# Designing a minibinder against an ABC transporter ATP-binding protein

The target is the ATP-binding protein of an ABC transporter from Chromatiales, or possibly one domain of it. The site combines a largely hydrophobic loop with neighbouring helices that carry several arginines. Every structure and binding outcome here is predicted by computation, and none is measured.

Target sequence: MSRATLHAIARHYGTGRQQVTALDSVSFELARGEFLAVVGPSGSGKSSLLNICGLIDSPSSGRYQLDDVAVDRLNPQQRCTYRRRHIGFVFQRHQLIPAMTVFENIAYPLYLNGMATAQIRTEVNALLEKIGLTQRHRHLPRQLSGGERQRVGIARALIKKPKLVIADEPSASLDHQHAYASLQLMRELNREHGASFLIASHDAFVIEQCDRKISLFDGRLVDSDA

The starting binder, a helical minibinder of 82 residues: MEKYDKYLEKMLKALVKGDYEKFEKVLRKFIKDEGLSELSEEELQELFEYLKDMIKERGYKNSSEKLYLELNWEIMLFINAN

Co-folded model of the target and the binder:
Amino acid sequence: MSRATLHAIARHYGTGRQQVTALDSVSFELARGEFLAVVGPSGSGKSSLLNICGLIDSPSSGRYQLDDVAVDRLNPQQRCTYRRRHIGFVFQRHQLIPAMTVFENIAYPLYLNGMATAQIRTEVNALLEKIGLTQRHRHLPRQLSGGERQRVGIARALIKKPKLVIADEPSASLDHQHAYASLQLMRELNREHGASFLIASHDAFVIEQCDRKISLFDGRLVDSDA
Amino acid sequence: MEKYDKYLEKMLKALVKGDYEKFEKVLRKFIKDEGLSELSEEELQELFEYLKDMIKERGYKNSSEKLYLELNWEIMLFINAN
């Protein structure tokens, strides 16, 4: 039913004299195929929440379930394996591997998951057509515009058909027209797949294109009655 | 790919030997050369321990292009998360 369920998620940081609480009893659900915006000021806990949801970090307490899997109970290596198969990431600055071509940047999640070379070629070529970069498949990231790099990053996140995509300020370096286009590309590439998206953004245009939003302030949800 | 192979090979060797100082030196140079966000000492120590455990579970003798790519991806995820 729900893609993700978080219950009373807390995250505390710190060694030494005082802990810092980044998240304080955060609870919400994310539906299958839903684009959920996470909004809030700097220091509200957005990055901590995205890191937990993306299995980069684990909660200090609470429960986190993706489909039928209690992912809060995974050890670090189990989280790594789960991320590799099921979680896509769209970065603010794309973070493409500079020494790899467009084709290779899009392909490598499939390679890590053991897909056969012939199938990888078929899948990546089809996706290149959808993002309009077939003629640039052998280019390196430095040979692309910022918008082209962003499209490659989105394709990379989605090629493995993840359950969940984490997007941290995916349009922050783009104007509103490109930000809108990036989100529309995510929806287009996700149409037949049904990944759920958790998107941190300050951009009103991006937020309005999401299905709903949750607001985070001082580590707590303030307008969400999940 | 040769540039990444050099850094990754040096970092992999340091991780296998448990040599934090060599790992830190190589990674800080990589971060600087690529214009990425710097990591604190605490973050670097956390990353070092995590990657050490990852490589141990994968087995260095079974290293391949896949292990190098996985190592690179985990480093980039950590840098972008912090």

At the start, the binder's fourth helix does most of the touching. Each variant is made from, and compared with, the best design so far, called the baseline.

## The third helix and the hydrophobic patch

Isoleucine in place of the binder's Tyr50 likely makes it a much looser binder than the baseline. From the third helix, tyrosine rests on the target's Pro76 and hydrogen bonds to Arg83. Isoleucine holds no lasting contact, probably because it is short and has no polar tip. Tyr50 stays.

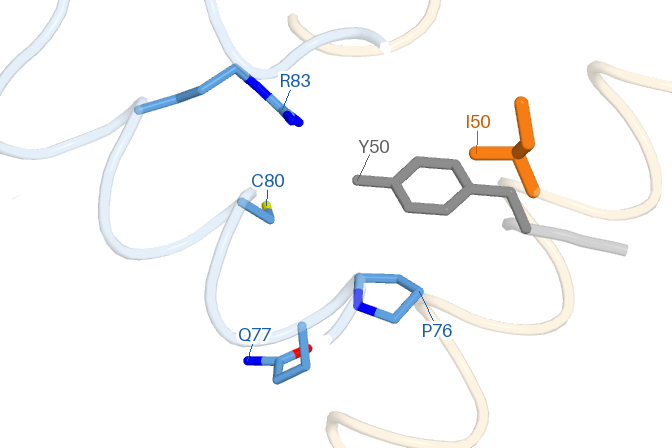
Isoleucine in place of Tyr50 near Pro76 and Arg83, with the old side chain gray, the new one orange and target residues blue. The close-ups each come from a single predicted structure, whose polar contacts are dashed; the text counts only contacts that most of the models share.

The binder next takes methionine in place of Glu34, isoleucine in place of Asn72 and phenylalanine in place of Met76. The predicted outcome is an improvement, and this becomes the baseline. Met76 lay against the target's Gln95, whereas phenylalanine nestles among Phe91, His94, Leu96 and Ile97. The binder's Met34 and Ile72 only graze the target, much as their predecessors did, while its Leu36 and Ser37 pick up the target's His94. More nonpolar surface plausibly suits this greasy patch, but no single substitution can take the credit.

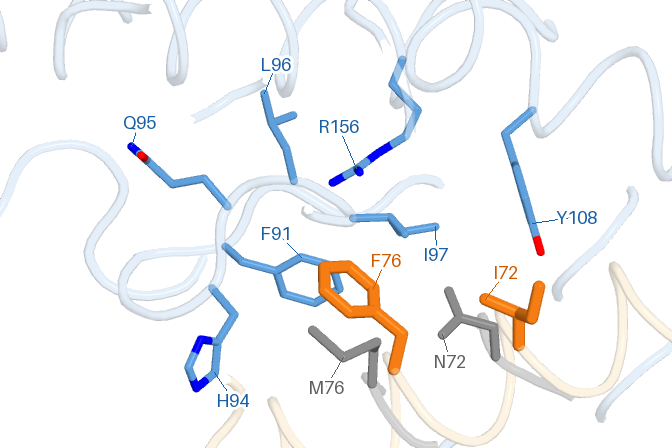
Phenylalanine in place of Met76 and isoleucine in place of Asn72, with the target's Phe91, His94, Leu96 and Ile97.

## Polar contacts and the edges of the site

According to the prediction, the variant with glutamine in place of Glu74 binds about as well as the baseline. In the fourth helix, glutamate touches the target's Cys80 and forms a salt bridge with Arg83. Glutamine hydrogen bonds to the same arginine, suggesting that a neutral partner is enough. Glu74 remains.

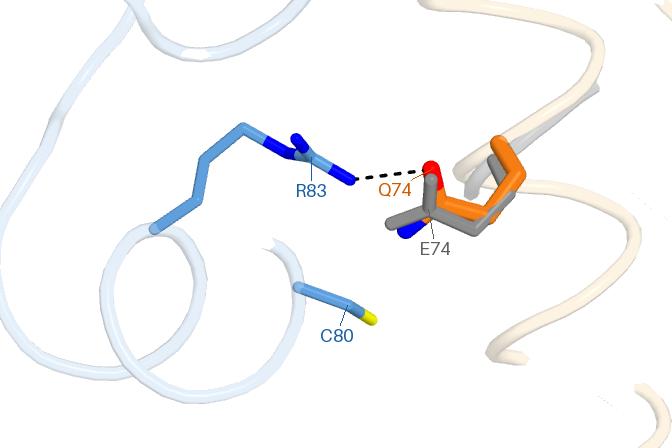
Glutamine in place of Glu74, beside the target's Cys80 and Arg83.

Lysine in place of Tyr4 is flagged as possibly neutral for predicted affinity. This first-helix tyrosine leans on the target's Ala99, which lysine merely brushes. That contact seems to matter little, though small shifts elsewhere may compensate. The baseline is unchanged.

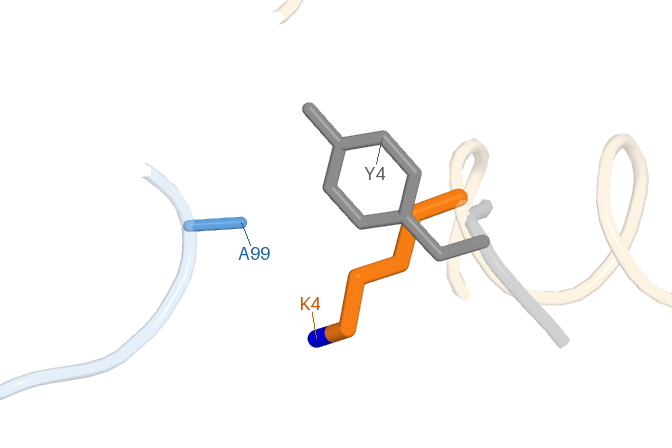
Lysine in place of Tyr4, with the target's Ala99.

Histidine in place of Asn80 is expected to loosen binding greatly. Near the end of the fourth helix, asparagine sits against the target's Phe91 and His94 and hydrogen bonds to the His94 backbone. Histidine keeps all that and also reaches the Arg93 backbone, while the binder's Ser37 loses a backbone hydrogen bond to His94. These contacts hardly explain so large a drop, though the ring may be too bulky. Asn80 stays.

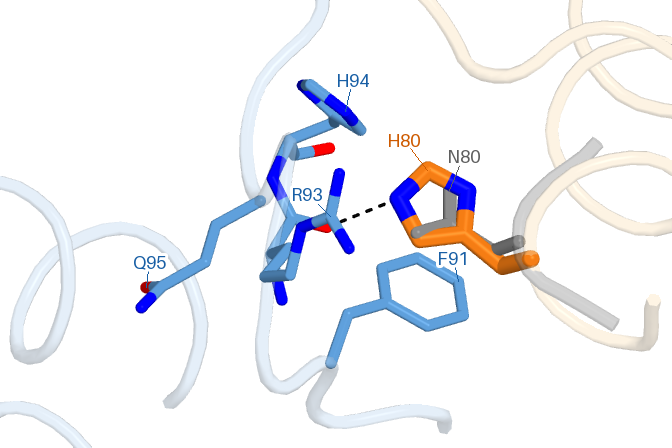
Histidine in place of Asn80, among the target's Phe91, Arg93, His94 and Gln95.

Another variant has arginine in place of Tyr50, lysine in place of Arg58 and methionine in place of Ile72. The computed outcome is no real change, and the baseline stands. The new arginine trades the target's Pro76 and Arg83 for a hydrogen bond to the Ile56 backbone. The binder's Lys58 still puts positive charge near the target's Arg84, and Met72 settles on the target's Ile97. Gains and losses may cancel.

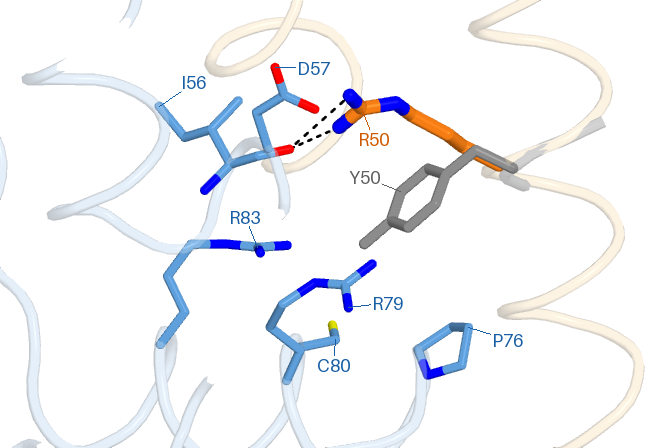
Arginine in place of Tyr50, with the target's Ile56, Pro76 and Arg83.

## Along the fourth helix

The variant with tyrosine in place of Trp73 is predicted to bind far worse than the baseline. Tryptophan spans the target's Ile97, Tyr108, Leu112 and Arg156. Tyrosine keeps Tyr108 and Leu112 and meets Arg84, but loses Ile97 and Arg156, and the binder's Tyr50 lets go of its partners too. The larger ring probably fills this hollow better, so Trp73 is retained.

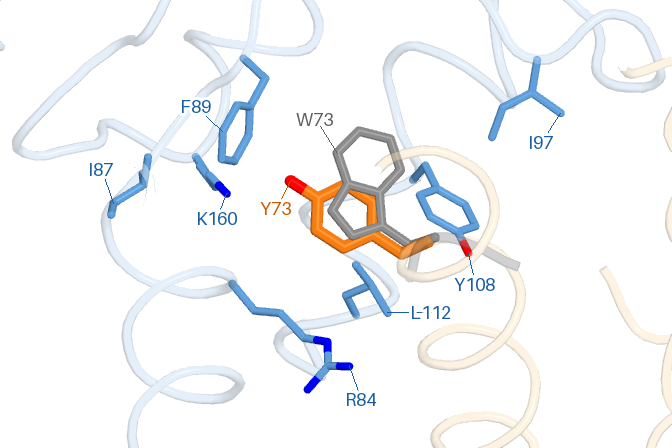
Tyrosine in place of Trp73, with the target's Arg84, Ile97, Tyr108 and Leu112.

Phenylalanine in place of both Tyr4 and Glu74, with leucine in place of Ile79, raises a flag for a possible large loss of predicted affinity. The original residues contacted the target's Ala99, Cys80, Arg83 and the Arg93 backbone. The variant has no reliably modelled pose, so its contacts cannot be read. Depriving Arg83 of a polar partner is one suspect, but blame cannot be assigned, and none of these substitutions is kept.

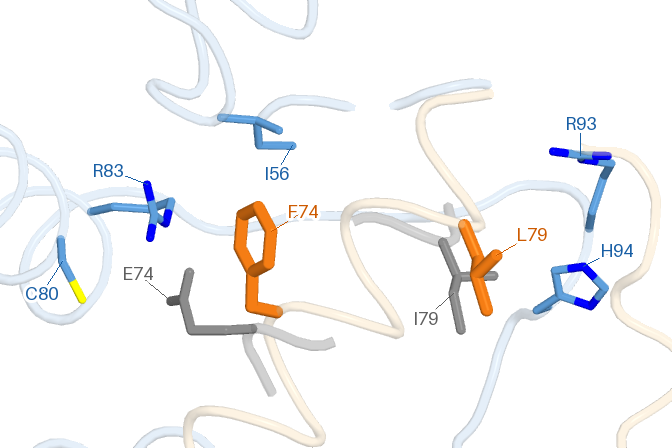
Phenylalanine in place of Glu74 and leucine in place of Ile79, with the target's Cys80, Arg83 and Arg93.

Methionine in place of Leu69 likely makes the binder neither tighter nor looser. Both residues lie against the target's Tyr108 and share a backbone hydrogen bond with it. Methionine also reaches Met100 and Tyr111, with no evident predicted benefit, so Leu69 stays.

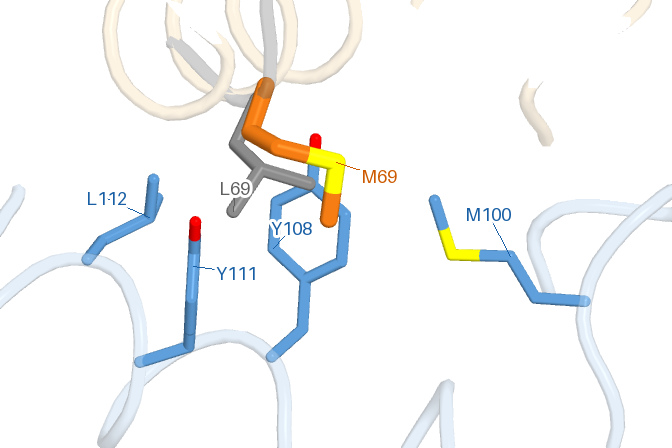
Methionine in place of Leu69, with the target's Met100, Tyr108, Tyr111 and Leu112.

The binder is given glutamine in place of Asn80, and the modelled outcome is a decline. Glutamine still touches the target's Phe91, but its packing and hydrogen bonding move from His94 to Gln95. The extra methylene probably carries the amide past the backbone that asparagine reaches, and asparagine is kept.

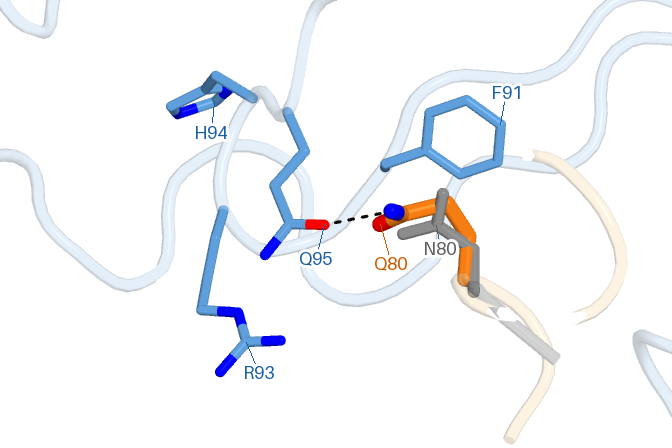
Glutamine in place of Asn80, with the target's Phe91, His94 and Gln95.

By the prediction, the variant with arginine in place of Glu74 binds worse than the baseline. Contact with the target's Cys80 survives, but the salt bridge to Arg83 gives way to neighbouring positive charges. Since glutamine was tolerated, repulsion or the lack of any hydrogen-bond acceptor is a likelier cause than losing the negative charge. Glu74 stays.

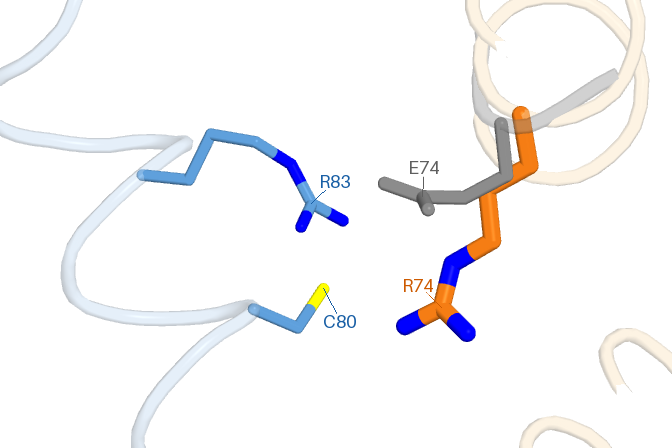
Arginine in place of Glu74, beside the target's Cys80 and Arg83.

Tyrosine in place of Trp73, tryptophan in place of Asn80 and tyrosine in place of Asn82 are together flagged for a possible steep fall in computed affinity. The binder's Tyr73 again misses the target's Ile97 and Arg156. Its Trp80 spreads over the target's Phe91, His94 through Ile97, and Arg156, while its terminal Tyr82 only skims the surface. Those extra contacts do not rescue the variant, which is dropped. Tyr73 was costly alone, so the other substitutions cannot be judged separately.

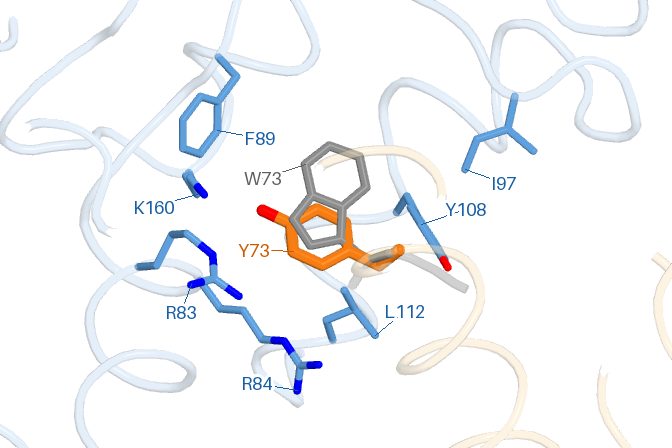
Tyrosine in place of Trp73, with the target's Ile97, Tyr108 and Leu112.

## The third and fourth helices and the loop between them

Lysine in place of Tyr50 likely leaves binding about where it is, and is not adopted. Like arginine, it gives up the target's Pro76 and Arg83 and hydrogen bonds to the Ile56 backbone. Although isoleucine was tried on an earlier baseline, the pattern suggests that this position needs reach and a hydrogen-bonding tip more than a ring.

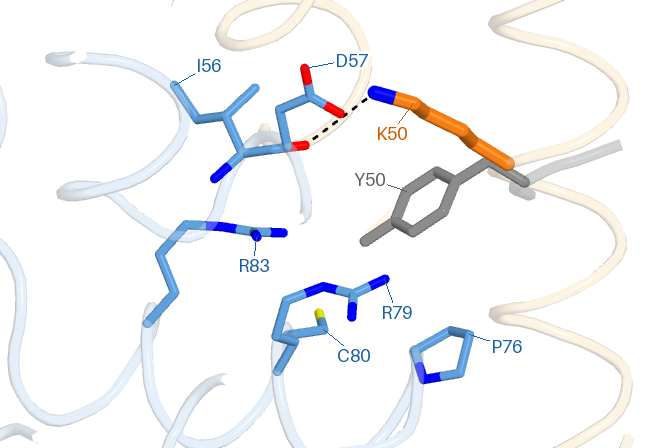
Lysine in place of Tyr50, with the target's Ile56, Pro76 and Arg83.

With lysine in place of Tyr68, leucine in place of Ile72 and methionine in place of Phe76, the predicted outcome is little change. Neither residue at binder position 68 holds on to the target. Met76 keeps only the target's Ile97 from phenylalanine's partners, while Leu72 presses more closely on Ile97 and Tyr108. One may offset the other, so phenylalanine does not look indispensable. The baseline stands.

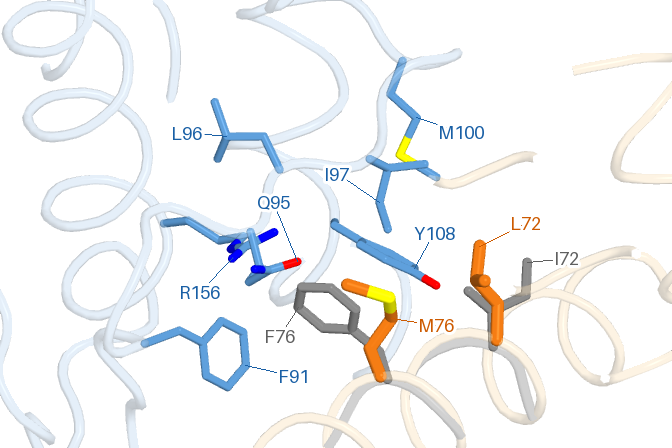
Methionine in place of Phe76 and leucine in place of Ile72, with the target's Phe91, Leu96, Ile97 and Tyr108.

The prediction has the variant with lysine in place of Ser64 binding better, and it becomes the baseline. Neither side chain in this binder loop makes a persistent contact with the target, and the binder's Met54 and Glu74 actually slip off the target's Cys80. The contacts do not explain the gain.

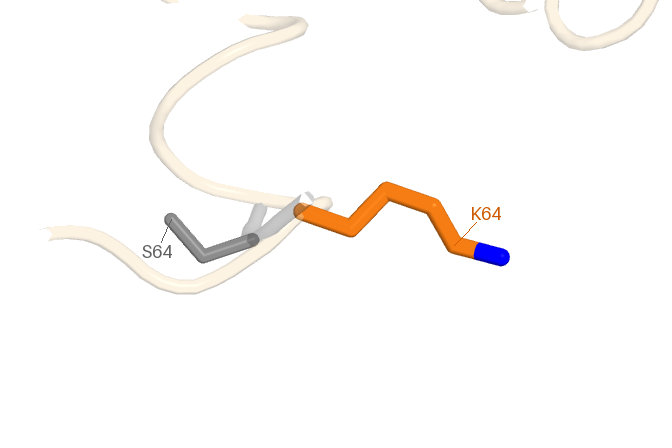
Lysine in place of Ser64, with no target residue close enough to draw.

Serine in place of Glu57 is flagged for a possible gain in predicted affinity, and is carried forward. The third-helix glutamate lay against the target's Gln77, whereas serine has no stable partner. The whole pose shifts: the binder's Tyr20 now covers the target's Pro76, Gln77 and Cys80, while its Tyr4 leaves Ala99 and its Leu36 leaves His94 and Pro98. The benefit presumably comes from this reseating.

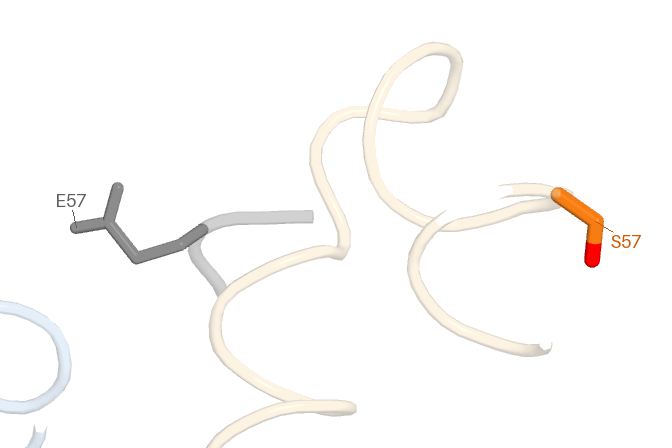
Serine in place of Glu57, with the old binder laid onto the new pose and no target residue close enough to draw.

Arginine in place of Glu70 is expected to bind neither tighter nor looser than the baseline. A salt bridge from the fourth helix to the target's Arg84 becomes a pairing of like charges, and the binder's Lys66 loses its hydrogen bond to the target's Leu112 backbone. New packing on the target's Cys80 may compensate. Glu70 stays.

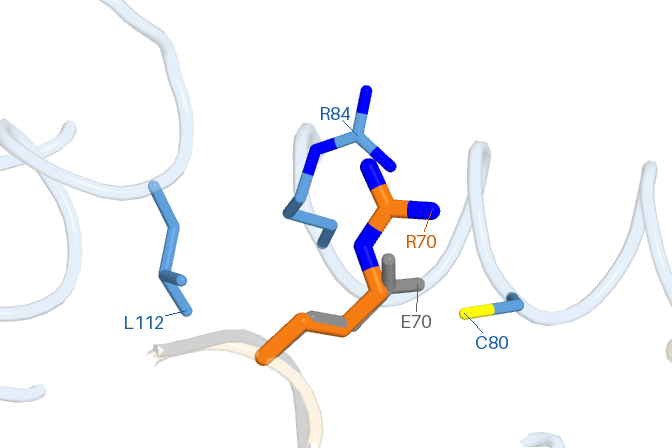
Arginine in place of Glu70, with the target's Cys80, Arg84 and Leu112.

## What the target wants

The best design carries Met34, Ser57, Lys64, Ile72 and Phe76. It is predicted to bind far better than the start, with a confidently modelled interface.

Its sequence: MEKYDKYLEKMLKALVKGDYEKFEKVLRKFIKDMGLSELSEEELQELFEYLKDMIKSRGYKNSKEKLYLELIWEIFLFINAN

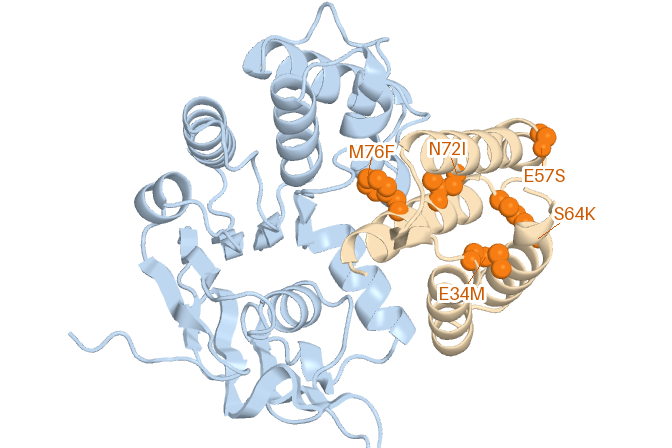
The final complex, with the target pale blue, the binder pale orange and side chains that differ from the start as orange spheres.

The predictions favor a hydrophobic fourth helix laid across the target's Phe91, Ile97 and Tyr108. On the binder, that means tryptophan at 73, nonpolar side chains at 69, 72 and 76, and the compact Asn80 reaching the target's His94 backbone. The binder's Leu77 and Ala81 also sit in the interface, but were never varied.

Around that core, they favor glutamate or glutamine at binder position 74, facing the target's Arg83, while position 70 tolerates either charge. Serine at 57 and lysine at 64 appear to help indirectly. In the final pose, the target's Pro76 is covered by the binder's Tyr20, so the preference for a long, polar-tipped residue at 50 may belong only to the earlier pose. The binder's Glu24 and Lys52 form salt bridges with the target's Arg79 and Glu104, and its Phe48 rests on Ile97 and Pro98, all untested by substitution.

The predictions argue against shrinking the binder's Trp73, enlarging Asn80, putting arginine at 74 or, in the earlier pose, isoleucine at 50. They also show that extra contacts need not mean tighter predicted binding.